Changing a nanobody against a single-strand DNA-binding protein

The target is the single-strand DNA-binding protein of Herbiconiux.

Target sequence: MSTRTITGNLPADPEQITVGSIQITKFRVIENTGDYWRGEWVAHDTPTTHFVEARFELGQNALGSLNKGDAVIVIGAEHTKSWGDDTNRQYGRVLQAHHIGLDLARAKSGTTITTPN

Starting nanobody, numbered sequentially along the chain: QVQLVESGGGLVQTGDSLRLSCAASGRSLSNYDRGWFRQAPGKERELVAAITNDGFQTYYADFAKGRFTISRDNAKNMLYLRMSSLKPEDTAVYYCAAWDIFPFGKPYPDTLYWGQGTQVTVSS

A model of the two together, with the target as the first chain:
């Protein structure tokens, strides 16, 4: 597993999903990527989309605190997940959040922060 | 396929401690979240404790906080539940489980594996 730090904005509100009686919060983070050219940042044409999952208390705090458009910093472990039957298996990358913060470098005042337990 | 086998259940007295184990075979579960559930007679199965695949986060039901400890050993494909200060209300069949979830909007259902259960009986 690889530890990653990402930054970006939520394109939509977080969602909660249920597996049996387990609830997991999921959301996407759109990270603009680019390169420096002649000392200027030049964004790539296609931004990177991260699929983030948050478990347990962190998940509940994210569900209650984050909204579409919010700028965030996420630290977590990235995993490859697979699904489907043996003849049609598909794969995807998921960032399992360990920490989620509002990115104050890009956020405006008035954003509500849920107090952690 | 994945097989989960619980052990360590039995009859104990109020106030005793007990350690449940869950051995997994068929594949490594190091990328799965794991948990313990319990079901008392006439009641629905309820989550007791859960732990993330990397062990970074844990969850405990209110009745378990301060008394139960979940842990895992991914190298041995093992899941554990240490139960202390046991009460008659903890009497139930305890099941270990493993689950994964699919990324946003995928068509396949989430995978949930269960063990056969181990009986824990706490007498007064």
């Amino acid at each position: 597993m690889s530890t990653r730090t990402i930054t970006g904005n939520l394109p939509a509100d977080p969602e909660q999903i249920t597996v049996g009686s387990i609830q997991i919060t999921k959301f996407r983070v759109i990270e603009n990527t680019g390169d420096y050219w002649r000392g200027e940042w030049v964004a790539h044409d296609t931004p990177t989309t991260h699929f983030v999952e948050a478990r347990f208390e962190l998940g509940q705090n994210a569900l209650g605190s984050l909204n579409k458009g919010d700028a965030v910093i996420v630290i977590g472990a990235e995993h490859t997940k697979s699904w489907g039957d043996d003849t049609n298996r598909q794969y995807g990358r998921v960032l399992q959040a360990h920490h989620i913060g509002l990115d104050l470098a890009r956020a405006k005042s008035g954003t509500t922060i849920t107090t952690p337990n | 396929q994945v097989q989960l086998v619980e052990s360590g259940g039995g009859l104990v007295q109020t106030g005793d401690s007990l350690r449940l184990s869950c051995a997994a075979s068929g594949r490594s579960l190091s990328n799965y979240d794991r948990g313990w559930f319990r079901q008392a007679p006439g009641k629905e199965r309820e989550l007791v404790a859960a732990i993330t695949n990397d062990g970074f986060q844990t969850y405990y039901a209110d009745f378990a906080k301060g008394r139960f400890t979940i842990s895992r050993d991914n190298a041995k494909n093992m899941l554990y539940l240490r139960m202390s200060s046991l009460k008659p209300e903890d009497t139930a069949v305890y099941y270990c489980a493993a689950w994964d979830i699919f990324p946003f909007g995928k068509p396949y259902p989430d995978t949930l594996y269960w063990g056969q259960g181990t009986q824990v009986t706490v007498s007064s």

Every structure and outcome here comes from computation, and none has been measured.

The first candidate makes the change Phe56→Pro in the binder's CDR2, where the phenylalanine lies against target His98 and His99. It seems that this change, placed in the starting design, is unfavorable to predicted binding. Proline keeps no consistent contact with the target, probably because it cannot reach the histidines, and it may also constrain the loop. The starting design remains the incumbent, the best design so far.

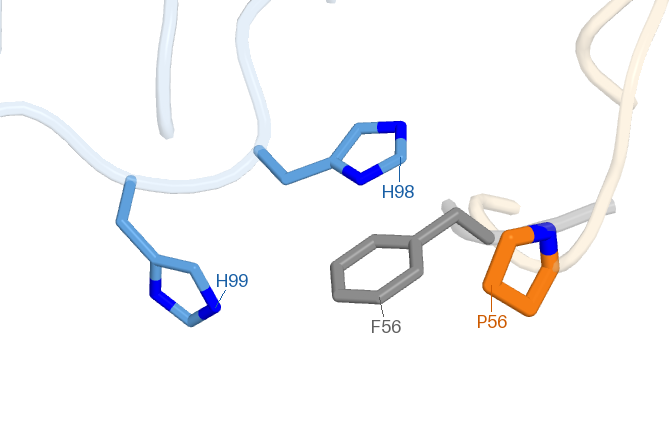
Binder Phe56→Pro beside target His98 and His99, with the old side chain in gray, the new one in orange and target residues in blue. Each close-up shows one of several predicted models, with close polar atoms joined by dashes; some don't hold up in repeat predictions, and the text doesn't count them.

Next is Thr52→Trp, also in CDR2, where the threonine rests against target Arg55 and Phe56. Predicted binding deteriorates sharply versus the incumbent. The complex cannot be placed reliably, so the new contacts are unknown, but a bulky indole plausibly does not fit the space that threonine occupies.

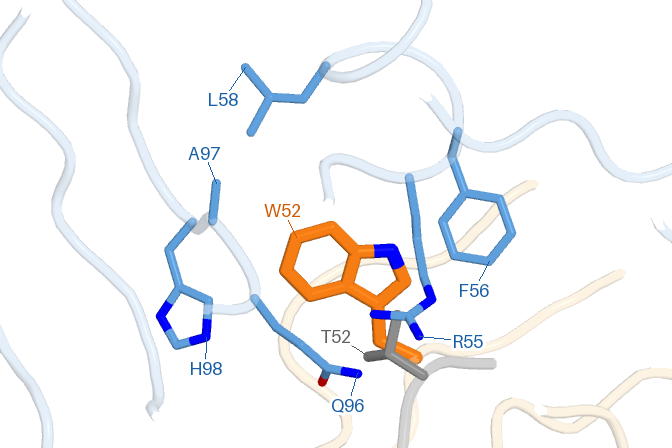
Binder Thr52→Trp with target Arg55, Phe56, Leu58 and Gln96 to His98.

In CDR3, Tyr108→Met replaces a ring that touches target Trp83 and Gly84. The computed verdict is steady binding, and the incumbent stays. Methionine touches the same residues, which suggests that a flexible nonpolar chain can stand in for the ring here.

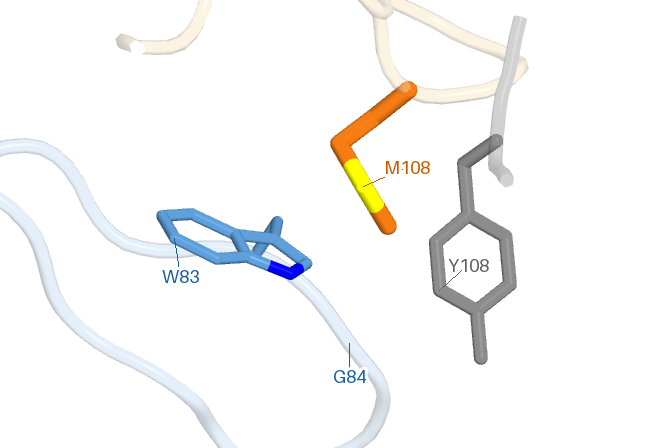
Binder Tyr108→Met near target Trp83 and Gly84, with the old binder laid onto the new pose.

Binder Phe104, in CDR3, lies against target Lys26, Arg28 and Phe51. Compared with the incumbent, Phe104→Ile produces roughly equivalent predicted binding and is not kept. Isoleucine retains target Phe51 and reaches Gly92, while losing the two basic residues. The ring's particular contacts appear to be replaceable.

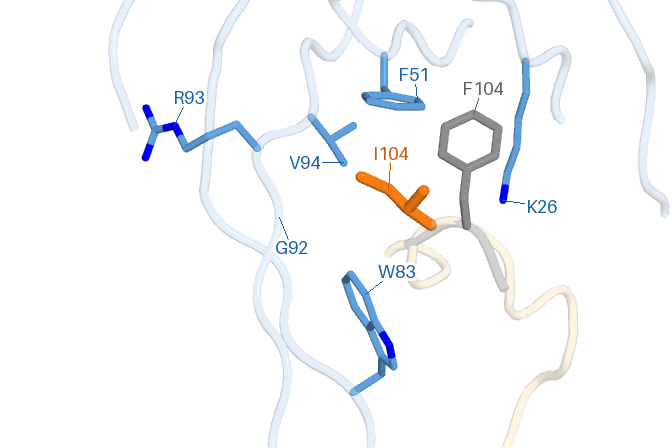
Binder Phe104→Ile near target Lys26, Phe51, Trp83 and Gly92, with the old binder laid onto the new pose.

The next candidate pairs Asp100→Ala with Tyr108→Lys in CDR3. The aspartate forms a salt bridge with target Lys81, and the tyrosine covers target Trp83 and Gly84. Together the changes likely disfavor complex formation in the model, and both are dropped. Neither new residue holds a stable contact, and binder Phe104 takes over from binder Lys106 against target Trp83. The cost could come from the lost charge pair, the lost packing or both.

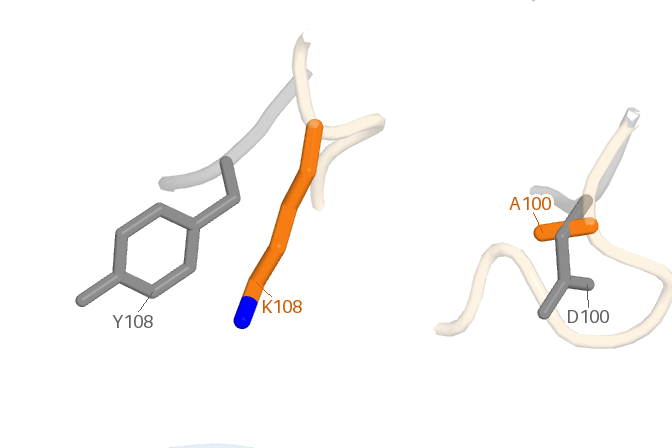
Binder Asp100→Ala and Tyr108→Lys, with the old binder laid onto the new pose and no target residue near enough to draw.

Phe104→Pro again removes the binder ring that meets target Lys26, Arg28 and Phe51. In the incumbent, this seems inconsequential for predicted binding, and it is not adopted. Proline makes no lasting target contact, and neighboring binder Pro103 loses target Val94. The ring's packing therefore seems to contribute little, a reminder that a contact can be present without being important.

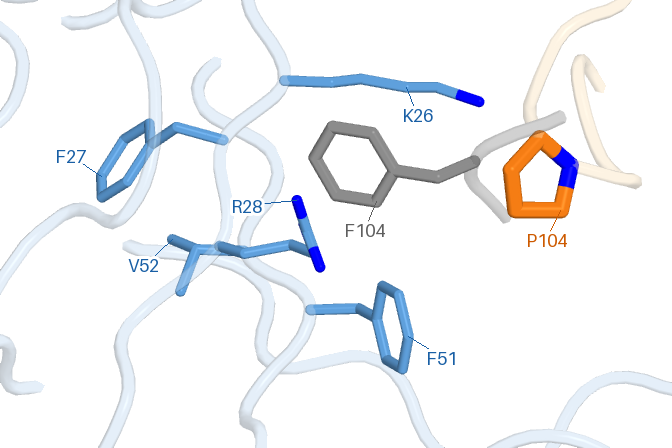
Binder Phe104→Pro with target Lys26, Arg28 and Phe51.

Phe104→Val puts a small branched side chain in place of that same ring. Predicted binding holds steady versus the incumbent, which stays. Valine only grazes target Lys26, and binder framework Phe37 loses its contact with target Ile22. This supports the reading that position 104 tolerates much smaller residues.

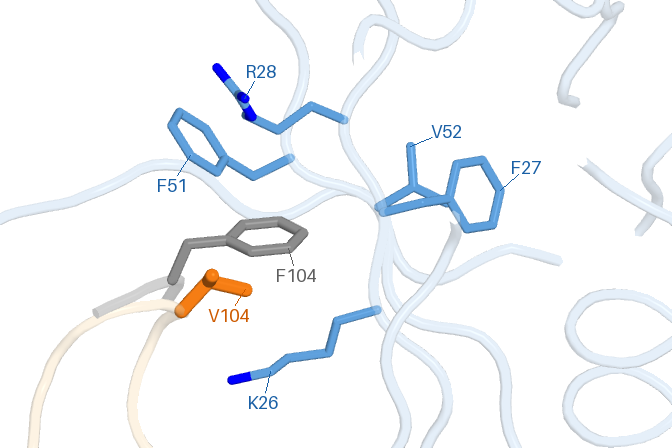
Binder Phe104→Val with target Lys26, Arg28 and Phe51.

Ile51→Leu alters a CDR2 residue that only brushes target Phe56. The verdict on modelled binding is essentially no change, so isoleucine stays. Leucine makes the same marginal contact. Moving a branch point probably matters little when the side chain is so lightly engaged.

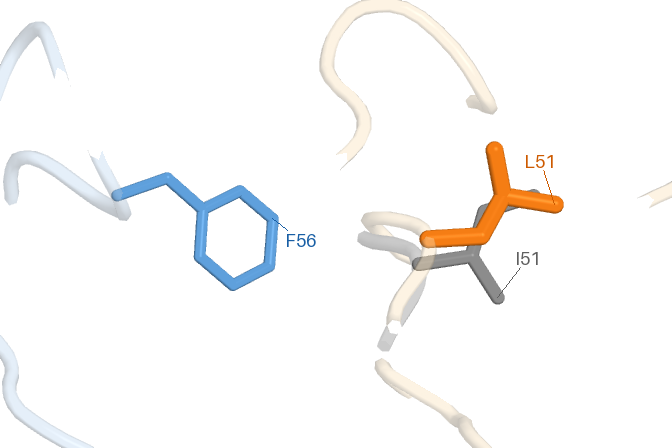
Binder Ile51→Leu with target Phe56.

Gln57→Val in CDR2 comes together with Trp99→Phe in CDR3. The glutamine lies against target Phe56, and the tryptophan against target Ile22. Compared with the incumbent, the pair produces looser predicted binding and is discarded. No trustworthy pose emerges, so contacts cannot explain the result. Both side chains shrink and may lose reach, but neither can be blamed alone.

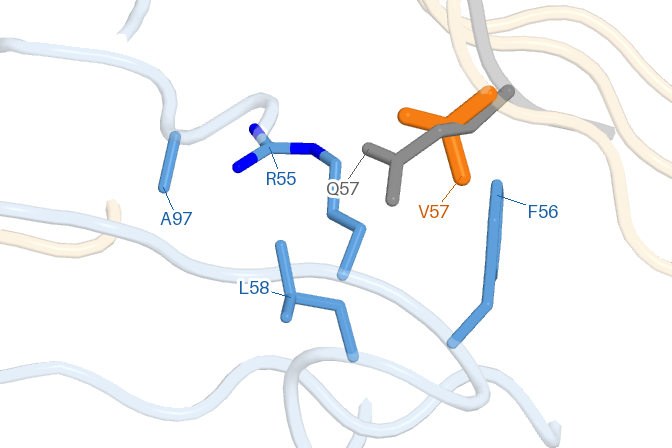
Binder Gln57→Val with target Arg55, Phe56, Leu58 and Ala97.

In CDR1, binder Asp33 forms a salt bridge with target Arg55. The prediction is that Asp33→Val likely disfavors complex formation, so aspartate stays. Valine merely skims target Ile22, Arg55 and Phe56, and binder Phe37 loses target Ile22. Binder Gln57 and Trp99 gain hydrogen bonds to the target backbone at His98 and Gly20, respectively. These apparently do not make up for taking a charged partner away from the arginine.

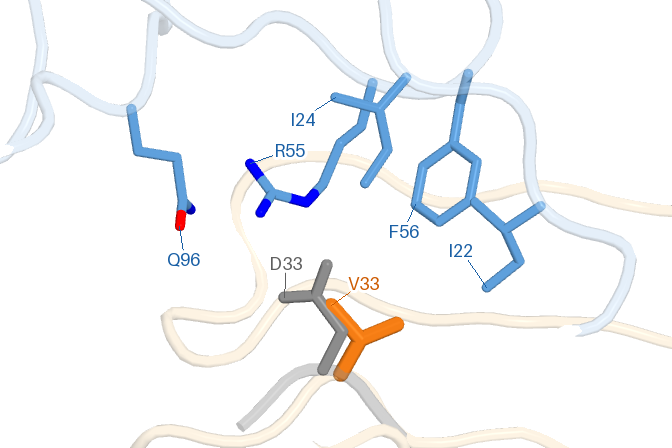
Binder Asp33→Val with target Ile22, Ile24, Arg55, Phe56 and Gln96.

Another candidate combines Phe56→Tyr and Phe104→Ser in the binder. The first ring contacts target His98 and His99, and the second contacts target Lys26, Arg28 and Phe51. Placed in the incumbent, the pair seems favorable to predicted binding, and both changes are carried forward. Tyrosine stays against His98 and forms a hydrogen bond with His99, while serine hardly reaches Lys26 and Phe51. Since other replacements at 104 are neutral, the added hydrogen bond is a plausible explanation. However, neither change is tested alone, so the gain belongs to the pair.

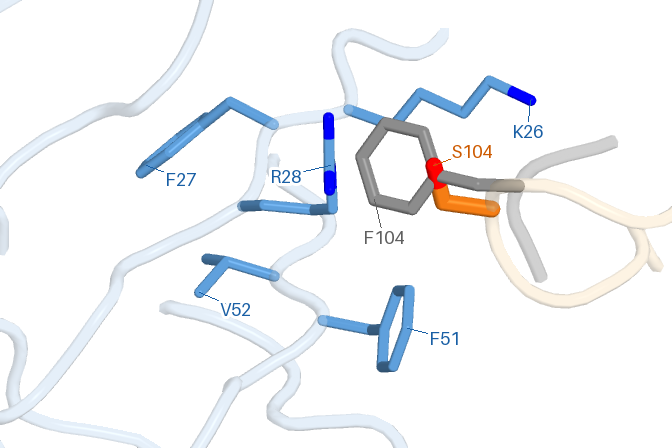
Binder Phe104→Ser with target Lys26, Arg28 and Phe51.

On this new incumbent, Phe102→Leu replaces a CDR3 ring that leans on target Trp83. Predicted binding improves, and this candidate becomes the incumbent. Leucine still meets Trp83. Elsewhere, binder Asp33 now packs against target Arg55, and binder Asp100 gains a salt bridge to that arginine, although it also comes near the negatively charged target Glu53. Removing the ring may let the loop settle into a better overall arrangement of charges.

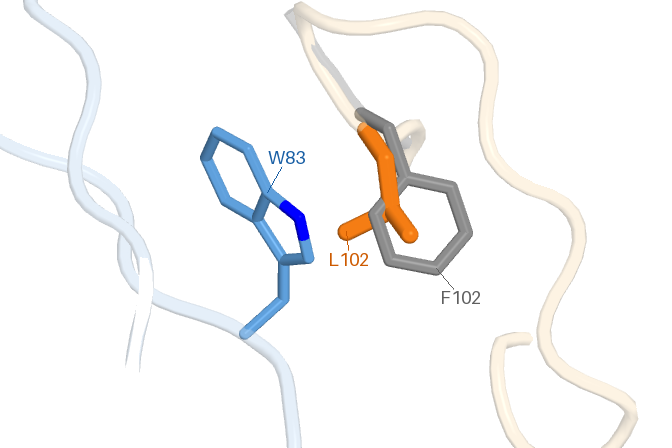
Binder Phe102→Leu with target Trp83.

Ala50→Gly in CDR2 is tried with Leu112→Val in CDR3. In the incumbent, the alanine touches target Phe56 and the leucine touches target Val19. The computed verdict is much worse binding, and neither change is kept. Glycine scarcely reaches target Phe56, and binder Gln57 loses both that ring and a hydrogen bond to the backbone of target Arg55. Valine keeps Val19 and adds target Ile22, binder Ile101 picks up Val19, and binder Asp100 is no longer close to target Glu53. The losses cluster around target Phe56, which suggests that this patch is disturbed, though the two changes cannot be separated.

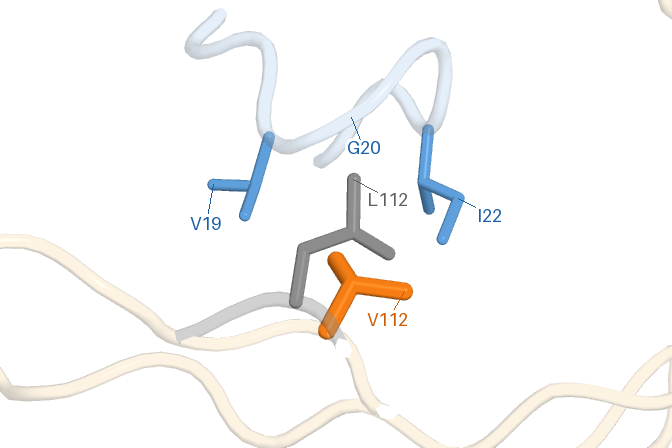
Binder Leu112→Val with target Val19, Gly20 and Ile22.

Leu102→Gly removes the binder side chain that now rests on target Trp83. Compared with the incumbent, it produces about equivalent predicted binding, so leucine stays. Glycine loses Trp83 and has only a faint contact with target Glu53. This refines the earlier lesson: the gain at 102 probably comes from being rid of phenylalanine more than from anything leucine touches.

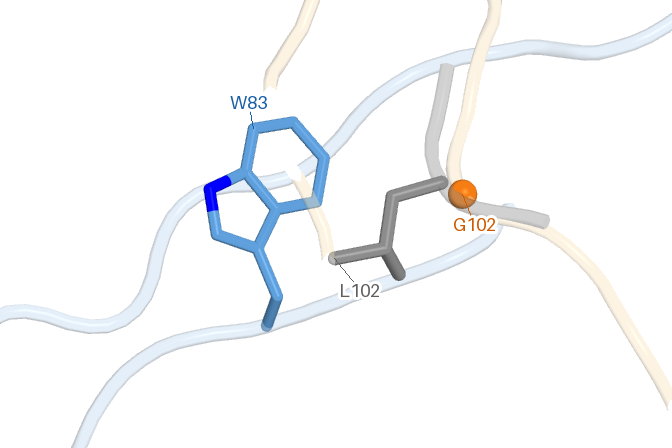
Binder Leu102→Gly with target Trp83.

Gln57→His changes the CDR2 residue that lies against target Phe56 and hydrogen-bonds to the backbone of target Arg55. In the model, this likely favors complex formation, and it is carried forward. Histidine keeps target Phe56, adds Leu58 and His98, and bonds to the backbone of His98 instead of Arg55. Binder Asp54 loses its hydrogen bond to target Gln96. A flat, polar ring can pack and hydrogen-bond at once, and its broader fit plausibly outweighs that loss.

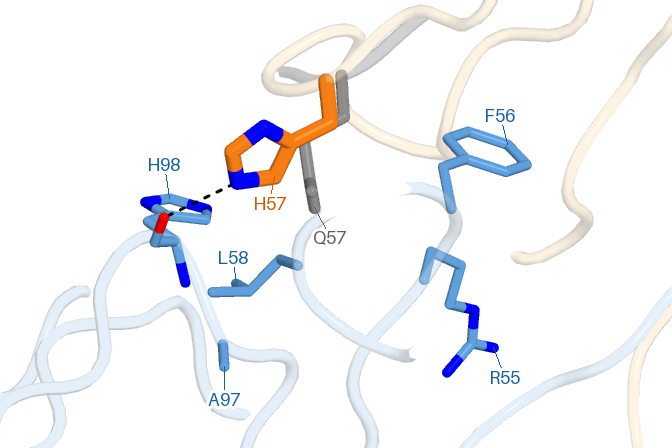
Binder Gln57→His with target Arg55, Phe56, Leu58 and His98.

The best design overall carries Phe56→Tyr, Gln57→His, Phe102→Leu and Phe104→Ser. Its predicted binding is far better than that of the starting design, and its interface is modelled with confidence.

Final sequence: QVQLVESGGGLVQTGDSLRLSCAASGRSLSNYDRGWFRQAPGKERELVAAITNDGYHTYYADFAKGRFTISRDNAKNMLYLRMSSLKPEDTAVYYCAAWDILPSGKPYPDTLYWGQGTQVTVSS

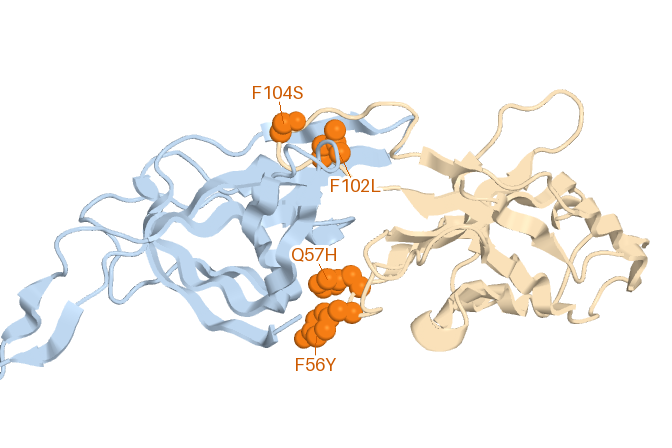
The whole final complex, with the target in pale blue, the binder in pale orange and the side chains that differ from the start as orange spheres.

The predictions favor a CDR2 that fits closely around target Phe56, His98 and His99. Binder Ala50, Thr52, His57 and Tyr59 surround the target's phenylalanine, while binder Asn53 and Asp54 hydrogen-bond to target Gln96 and His98. Rings that can also form hydrogen bonds appear to suit this patch, with direct evidence for histidine at 57 and evidence from a paired change for tyrosine at 56. Bulky tryptophan at 52 and proline at 56 are disfavored.

The predictions also favor acidic residues facing the target's positive charges: binder Asp33 pairs with Arg55, and binder Asp100 with both Arg55 and Lys81. Nonpolar side chains complete the interface, with binder Phe37, Trp99, Ile101 and Leu112 covering target Ile17, Val19, Ile22 and Ile24, and binder Pro103 lying against target Lys81 and Trp83. Several of these are never varied, so their importance rests on the modelled structure alone.

Large aromatic residues seem unnecessary at binder positions 102, 104 and 108: leucine or glycine serves at 102, several smaller residues serve at 104, and methionine serves at 108. The predictions argue against trading the charge at 33 for valine, and against the pairs Asp100→Ala with Tyr108→Lys, Gln57→Val with Trp99→Phe, and especially Ala50→Gly with Leu112→Val.